Editing a minibinder against a DUF403 domain-containing protein

The target is a DUF403 domain-containing protein from Campylobacterales.

Target sequence: MAASLYLSPRMADALLWLGRYQQRLETLGKETLVQFDMVIDRDLHSGRQLFEKLGVSLTYSCATDFLKQACYGEHSASLYWVSAQARENAITVRDLLSDSLFGSVNGVHVALKQHQTDNNLDAYELEQLLSEIEYFWGRLSTRLVKSRAAQFILLGQAIEMIDLKLRLYGEVDTLLEDAKQLNLLGSQLSDHWRAFQPLNHSLAQNMQTLAGVSAQVIRYAS

Starting binder: MTVKEIFDKFDAFVEKHGLTVEDLEDPEIQNAMLDEITGGDKQAEIQFWYSYGDYWHKLFKKQS

Modelled complex:
């Protein structure tokens, strides 16, 4: 018998947020590396500015300390915390994931936990973790393509990309292609998909509109 | 306002008015709610929307 095609609301939510947290890891990890170089070279305070946009007052004494605080400091934007959330969701849907997909998610979190314990993360190791997240996306595209599980994970990725671009950059023009991708994925999920249309609105209005689009996803789990 | 304070007020507003999930998707209700919760503070409104998805995900995990 083929694997179950049902997605309970709980499983759909876990798949969606697995996609969101994996994209959050990728975007924040990449931005952390960019700011690490900025802190080394020119602007000791640039890393603080990034994290203020995420609602976090980050304290660090040097670039090495910045990297450690960004990746496993005590806050909800740390890669360690985000990877823990991704892993919790991957466990919930373990039966829907290939061994390689689950292994990628679990491996990133285990590595970050070990680096936190040893207090020894460096930029090379962060780059290796980002490569593992790219591996996750590559495996998803080849192992679960056209599955309902992949649809929810990819919707999560698309929503998080827009959310972070709004939060970090506030640029509407750079969102048009992201919005087209989100709406393509949503229309494949349901003929009743209400499209996200980023307009020349305030930041709060665009975030409110995205929240409304995001809320409809779980309704289409059945 | 902290995220906790914002969402404590959100919970109180929802309970006070008996709001459903469908009600919470209505922009007019959302705007009235945010006016009461944030008192017109734009930074608190932005923080609400940044955290709204994570808030519902956390609740969904507890109830499921």
């Amino acid at each position: 018998m083929a694997a179950s095609l049902y997605l309970s609301p709980r499983m759909a939510d876990a798949l969606l947020w697995l996609g969101r947290y994996q994209q959050r890891l990728e975007t924040l990890g990449k931005e952390t590396l960019v700011q690490f170089d900025m802190v080394i070279d020119r602007d000791l305070h640039s890393g603080r500015q990034l994290f203020e946009k995420l609602g976090v007052s980050l304290t660090y004494s040097c670039a090495t300390d910045f990297l450690k605080q960004a990746c496993y400091g005590e806050h909800s934007a740390s890669l360690y915390w985000v990877s823990a959330q991704a892993r919790e969701n991957a466990i919930t849907v373990r039966d829907l994931l290939s061994d390689s997909l689950f292994g990628s998610v679990n491996g990133v979190h285990v590595a970050l936990k070990q680096h936190q314990t040893d207090n020894n993360l460096d930029a090379y190791e962060l780059e290796q973790l980002l490569s593992e997240i790219e591996y996750f996306w590559g495996r998803l595209s080849t192992r679960l393509v056209k599955s309902r599980a992949a649809q929810f994970i990819l919707l999560g990725q698309a929503i998080e990309m827009i959310d972070l671009k709004l939060r970090l950059y506030g640029e509407v023009d750079t969102l048009l292609e992201d919005a087209k991708q989100l709406n393509l994925l949503g229309s494949q999920l349901s003929d009743h998909w209400r499209a996200f249309q980023p307009l020349n609105h305030s930041l709060a209005q665009n975030m409110q509109t995205l929240a409304g689009v995001s809320a409809q996803v779980i309704r289409y789990a059945s | 306002m902290t995220v906790k304070e914002i969402f404590d007020k959100f919970d109180a507003f929802v309970e006070k008015h008996g709001l459903t999930v469908e009600d919470l998707e209505d922009p007019e209700i959302q705007n009235a709610m945010l006016d009461e919760i944030t008192g017109g503070d734009k930074q608190a409104e932005i923080q609400f929307w940044y955290s709204y998805g994570d808030y519902w995900h956390k609740l969904f995990k507890k109830q499921s």

All structures and binding outcomes here are computed predictions rather than measurements.

Trial 1. Problem: Does S64G enhance binding to the target? Solution: No, predicted binding is about the same. The binder's last residue, Ser64, rests against target Arg10, which glycine only grazes, and binder Phe60 also loses that arginine. These contacts appear to matter little. The starting binder remains the working design.

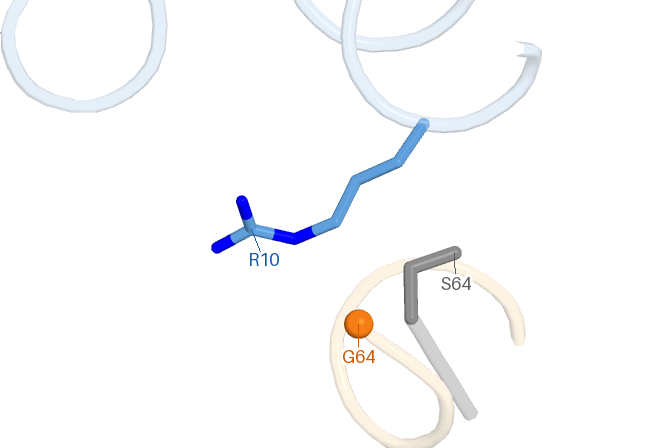
S64G beside target Arg10, with the old side chain gray, the new one orange and target residues blue. These views use one predicted model apiece and draw its polar contacts as dashes; the text counts only contacts that most of the models share.

Trial 2. Problem: Does N31Q leave binding intact? Solution: Yes, it is essentially untouched in the prediction. Asn31, in the binder's third helix, hydrogen-bonds to target Gln208, whereas the longer glutamine finds no lasting partner. That bond seems dispensable, and the edit is not kept.

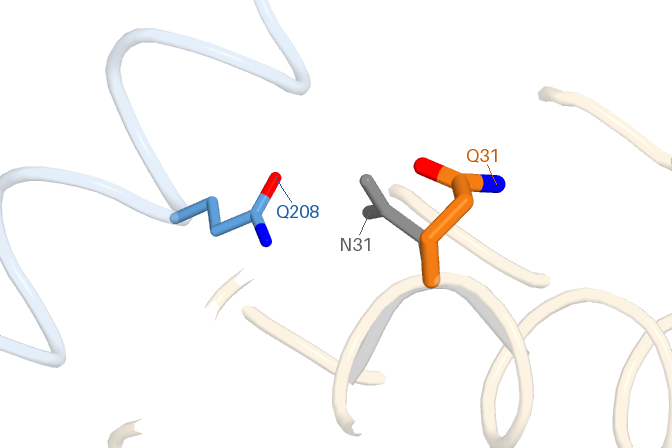
N31Q beside target Gln208.

Trial 3. Problem: Does D54V help, hurt or make no difference? Solution: It hurts predicted binding and is dropped. Asp54, in the binder's fourth helix, lies against target Trp17, hydrogen-bonds to Tyr21 and forms a salt bridge with Arg24. Valine can make neither polar interaction, a plausible cause, although the variant cannot be placed reliably on the target.

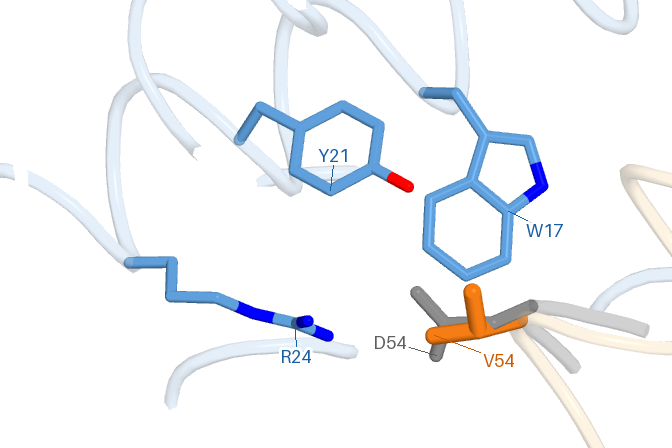
D54V with target Trp17, Tyr21 and Arg24.

Trial 4. Problem: If we swap in K42E+S51N, does the binder hold on any differently? Solution: Yes, it is predicted to hold on better. Both positions lie in the binder's fourth helix, and neither had a steady target contact. Glu42 now brushes target Ser202 and Leu203, while binder Asn51 still has no partner. This hardly explains the gain, and neither edit can be credited alone. Both enter the working design.

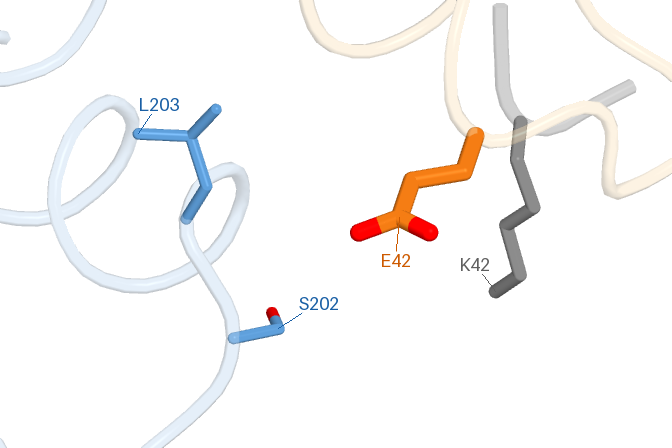
K42E near target Ser202 and Leu203.

Trial 5. Problem: What does E25I+F60E do to target engagement? Solution: Engagement is predicted to weaken, and the pair is dropped. Glu25, in the binder's second helix, forms a salt bridge with target Arg219, and Phe60, in the fourth, covers target Pro9, Arg10 and Asp13. Isoleucine cannot keep the bridge, and glutamate would bring a like charge near Asp13. With no reliable pose for the variant, either could be responsible.

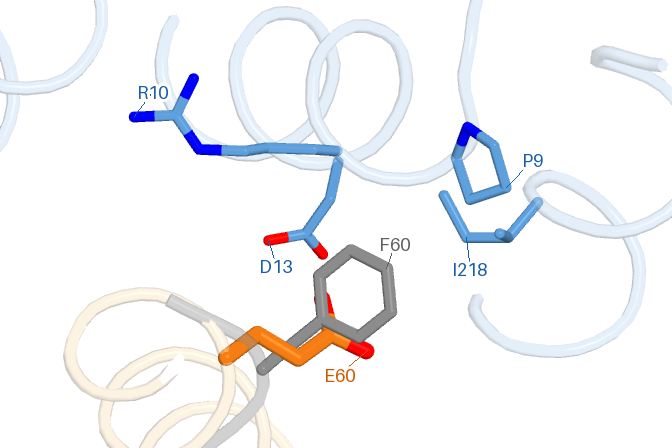
F60E with target Pro9, Arg10, Asp13 and Ile218.

Trial 6. Problem: Is H57R deleterious to binding? Solution: Yes, it is predicted to be, so histidine stays. Binder His57, in the fourth helix, hydrogen-bonds to target Asp13 and Asn89 and nestles against Trp17 and Tyr21. Arginine gains a salt bridge to Asp13 but leaves Tyr21, and binder Asp54 loses target Trp17 and its bridge to Arg24. The longer side chain may unsettle its neighbours more than new packing elsewhere can repay.

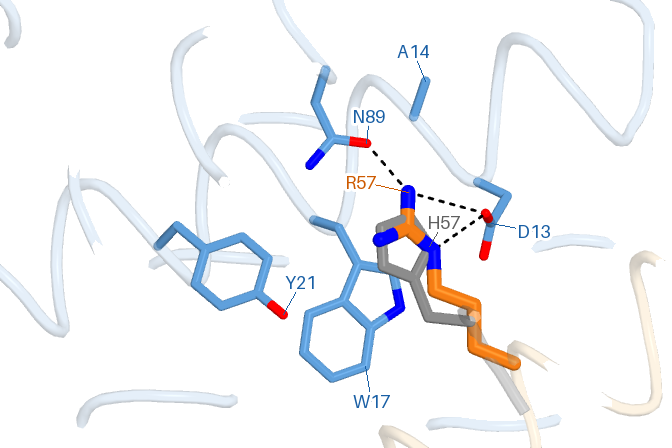
H57R with target Asp13, Trp17, Tyr21 and Asn89.

Trial 7. Problem: Does E28D enhance binding? Solution: Yes, it enhances predicted binding and joins the working design. Neither acid at this position in the binder's third helix steadily touches the target. Binder Phe60 gains packing against target Ile218, so the benefit may be indirect, but the contacts do not show how it arises.

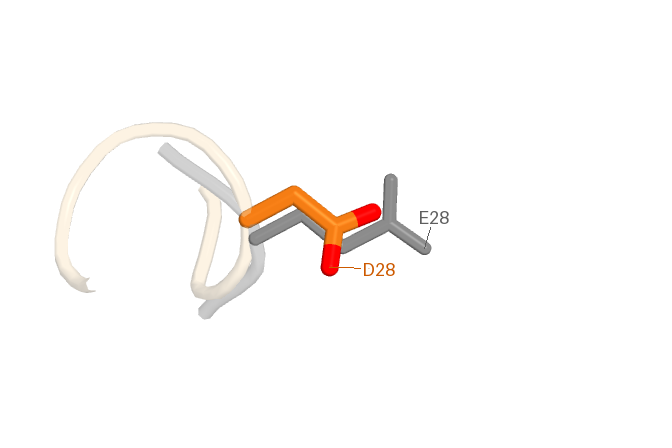
E28D, with no target residue close enough to draw.

Trial 8. Problem: Does K58Y leave binding intact? Solution: Yes, and it improves it in the model. Neither lysine nor tyrosine makes a stable target contact from this fourth-helix position, yet the binder shifts. Its Thr2 reaches target Glu74, and its Val3 meets target Ser76 and Trp81. Meanwhile, binder Ile46 leaves target Ala204 and Met207, and binder Gln47 loses its hydrogen bond to target Arg167. The new seating may account for the gain, and the edit is kept.

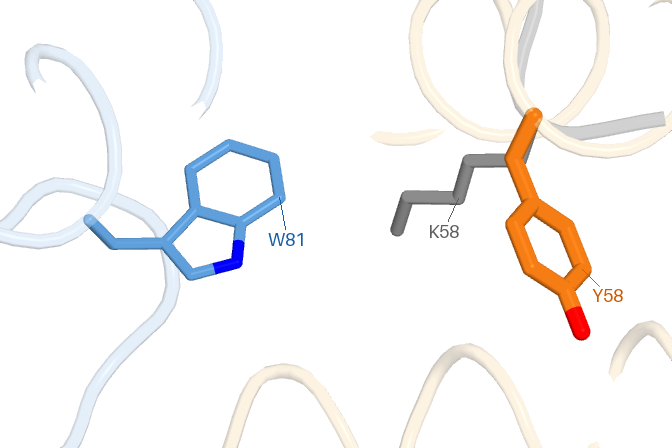
K58Y near target Trp81.

Trial 9. Problem: Is W56Y+F60K helpful, harmful or neutral? Solution: It is very harmful to predicted binding and is discarded. In the binder's fourth helix, Trp56 touches target Ala215, a contact tyrosine loses. Binder Lys60 forms a salt bridge with target Asp13 but gives up the ring's packing on target Pro9, Arg10 and Ile218, and the pose shifts. A charge pair seems a poor substitute for aromatic packing, though the two edits cannot be separated.

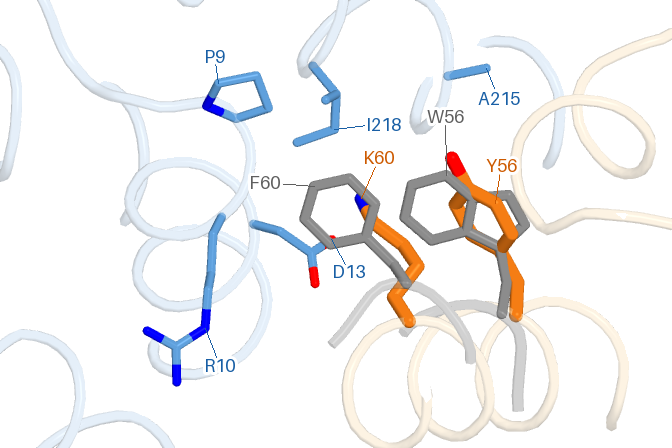
W56Y+F60K with target Pro9, Arg10, Asp13, Ala215 and Ile218.

Trial 10. Problem: With D54W swapped in, does the binder's hold change? Solution: Yes, its predicted hold is far weaker, so aspartate stays. Binder Asp54 now sits among target Trp17, Tyr21 and Trp81, still bonded to Tyr21 and Arg24. Tryptophan removes the charge and is probably too bulky for this space, but no dependable pose emerges to confirm that.

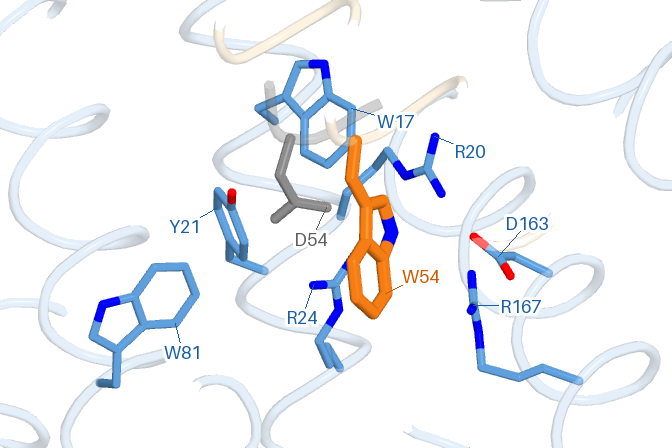
D54W with target residues including Trp17, Tyr21, Arg24 and Trp81.

Trial 11. Problem: What is the consequence of Y50F for target engagement? Solution: Stronger engagement is predicted, and the working design takes the edit. In the binder's fourth helix, Tyr50 lies against target Leu54, Ser76, Ala77 and Arg167. Phenylalanine trades Ser76 for target Arg24, while binder Gln47 gains a hydrogen bond to that serine. The tyrosine hydroxyl had no hydrogen bond to the target, so a plain ring may be less costly to bury here.

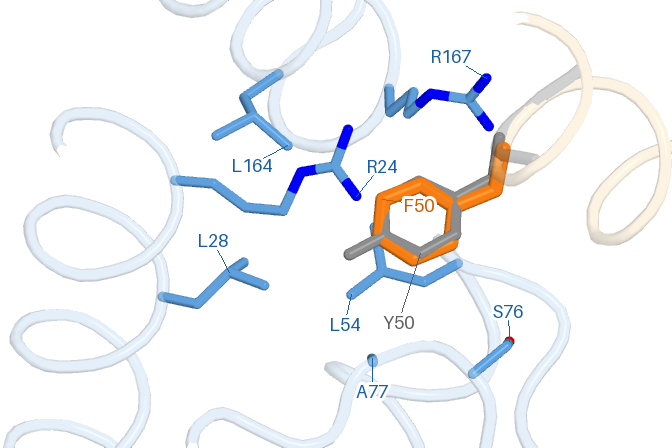
Y50F with target residues including Arg24, Leu54, Ser76, Ala77 and Arg167.

Trial 12. Problem: Is F7M deleterious to binding? Solution: Yes, severely so in the prediction, and it is dropped. Phe7, in the binder's first helix, only grazes target Trp81, and methionine makes no lasting contact. However, binder Thr2 and Val3 lose target Glu74, Ser76 and Trp81. The ring may matter mainly for holding that end of the binder in position.

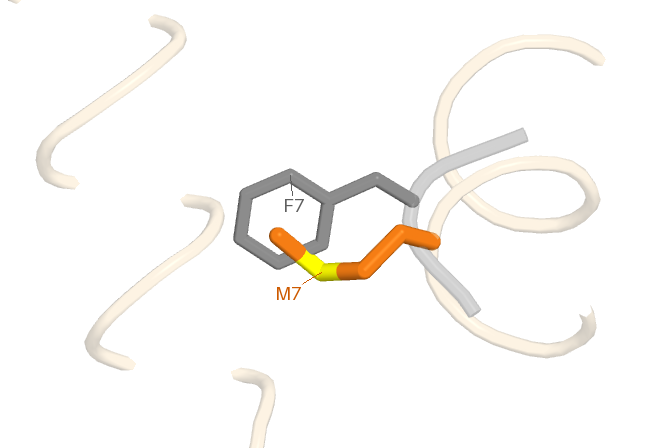
F7M, with the old binder laid onto the new pose and no target residue close enough to draw.

Trial 13. Problem: Does E25I alone enhance binding? Solution: No, predicted binding is essentially unaltered, and the edit is not kept. Isoleucine preserves packing against target Ala215 and loses the salt bridge to Arg219 at little apparent cost. This points to F60E as the likelier culprit in trial 5, although the working design has changed since then.

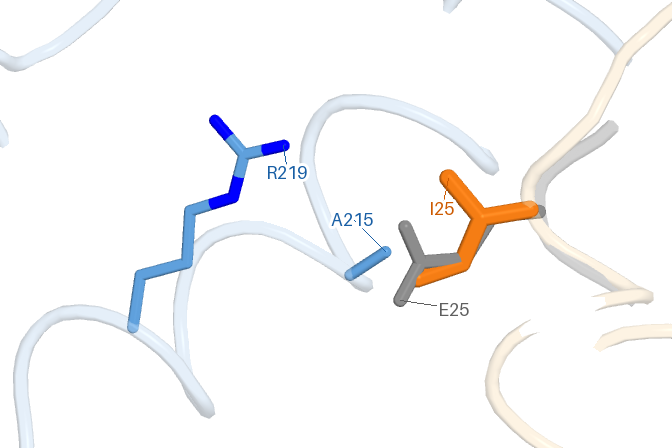
E25I with target Ala215 and Arg219.

Trial 14. Problem: Does I46F leave binding intact? Solution: No, it greatly impairs modelled binding, so isoleucine stays. Ile46, in the binder's fourth helix, fits against target Leu54 and Gly55, and its backbone hydrogen-bonds to target Arg167. Phenylalanine loses that bond and merely skims these residues and their neighbours. The larger, flat ring probably cannot settle as closely.

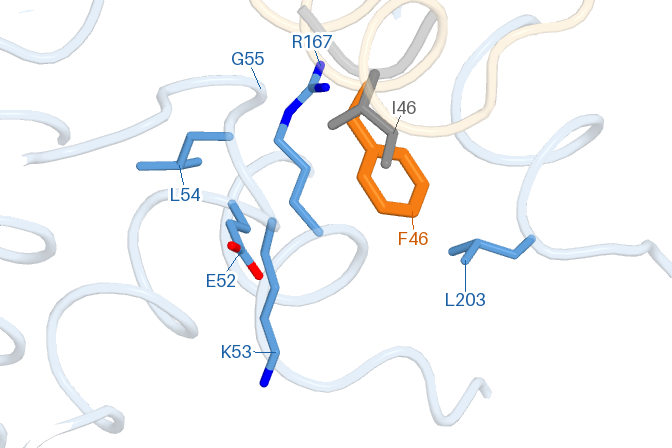
I46F with target Glu52, Lys53, Leu54, Gly55, Arg167 and Leu203.

Trial 15. Problem: Does Q30H+D54Q help, hurt or make no difference? Solution: It hurts predicted binding, and neither edit is kept. In the binder's third helix, His30 touches target Gln208 without the hydrogen bond glutamine made. Binder Gln54 still bonds to target Tyr21, but the salt bridge with Arg24 becomes an ordinary hydrogen bond. Losing the charge is a plausible cause, though neither edit is tested alone.

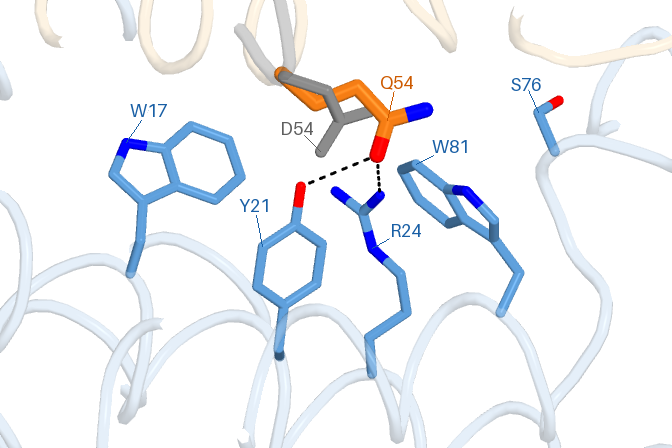
D54Q with target Trp17, Tyr21, Arg24, Ser76 and Trp81.

Trial 16. Problem: If we swap in D54E, does the binder hold on any differently? Solution: Yes, it is predicted to lose much of its hold, and the edit is dropped. Glutamate keeps both the hydrogen bond to target Tyr21 and the bridge to Arg24, yet binder Thr2 and Val3 lose target Glu74, Ser76 and Trp81. Accommodating one extra methylene may displace them, suggesting that length matters as well as charge.

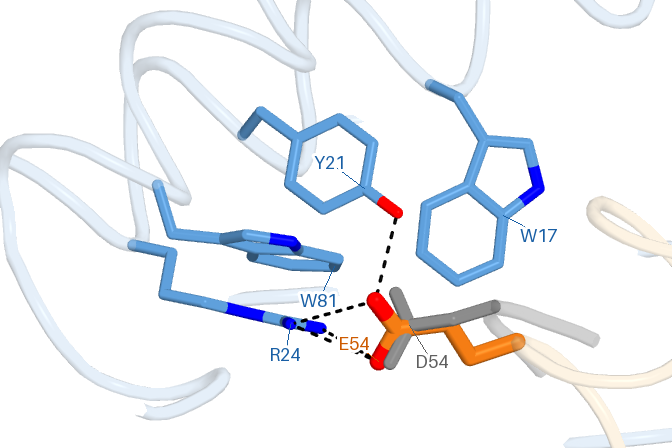
D54E with target Trp17, Tyr21, Arg24 and Trp81.

Trial 17. Problem: What does F7W do to target engagement? Solution: Much weaker engagement is predicted, so phenylalanine stays. Tryptophan finds no steady target partner, and binder Thr2 and Val3 lose the same contacts as with methionine. Since both a flexible chain and a larger ring fare poorly, the position seems to need phenylalanine's particular shape.

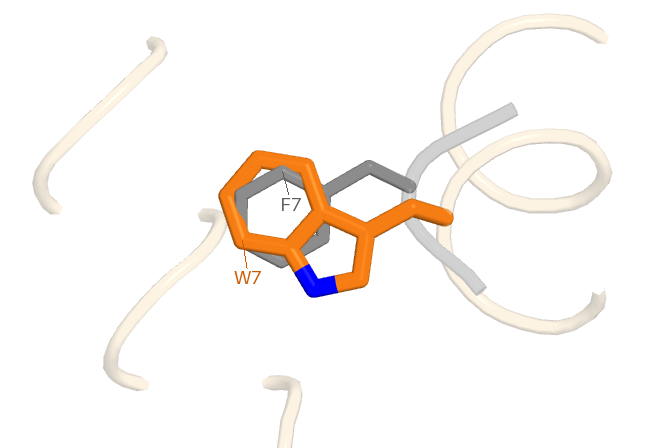
F7W, with the old binder laid onto the new pose and no target residue close enough to draw.

Trial 18. Problem: Is W49I deleterious to binding? Solution: No, it is predicted to be neutral, and the working design is unchanged. In the binder's fourth helix, isoleucine keeps the backbone hydrogen bond to target Arg167 and the packing on Met207, exchanging Gln208 for Leu203 and Ala204. Binder Phe48 and Tyr52 also reach target Met207, perhaps offsetting hydrogen bonds lost by binder Gln30 and Ile46.

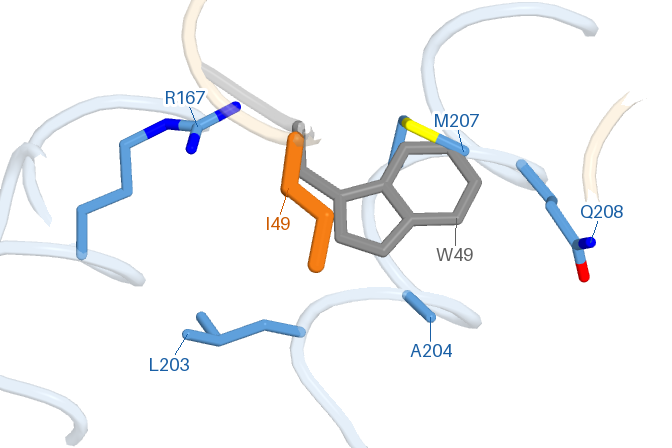
W49I with target Arg167, Leu203, Ala204, Met207 and Gln208.

The best design carries E28D+K42E+Y50F+S51N+K58Y. Its interface is confidently modelled, and it is predicted to bind far better than the start.

Final binder: MTVKEIFDKFDAFVEKHGLTVEDLEDPDIQNAMLDEITGGDEQAEIQFWFNYGDYWHYLFKKQS

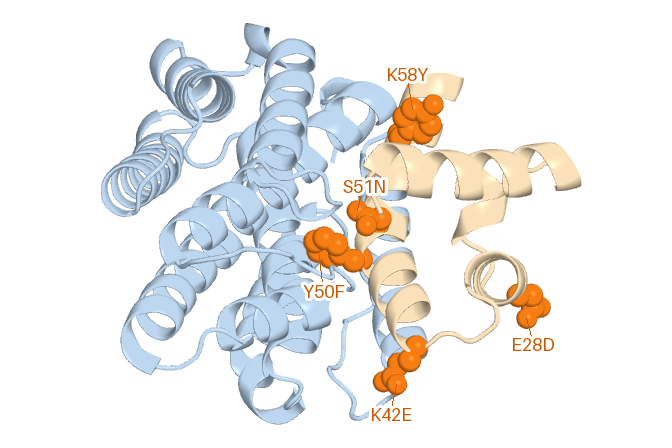
The final complex, with the target pale blue, the binder pale orange and side chains that differ from the start as orange spheres.

For this target, the predictions favor an interface carried by the binder's fourth helix. Position 54 wants a short acid facing target Tyr21 and Arg24, and position 57 prefers histidine to arginine beside target Asp13 and Asn89. Hydrophobic side chains flank this polar centre: isoleucine at 46 against target Leu54 and Gly55, phenylalanine at 50 against target Leu54 and Ala77, and probably phenylalanine at 60 against target Pro9 and Ile218. Binder Phe7 appears to support a second foothold, where Thr2 and Val3 meet target Glu74, Ser76 and Trp81.

The predictions also favor keeping binder Asp28, Tyr58 and the Glu42 and Asn51 pair, for less clear reasons, and they tolerate the single edits tried at 25, 31, 49 and 64. They argue against lengthening or neutralizing binder Asp54, placing larger rings at 7 or 46, using methionine at 7 and, judging only from paired edits, putting a charge at 60.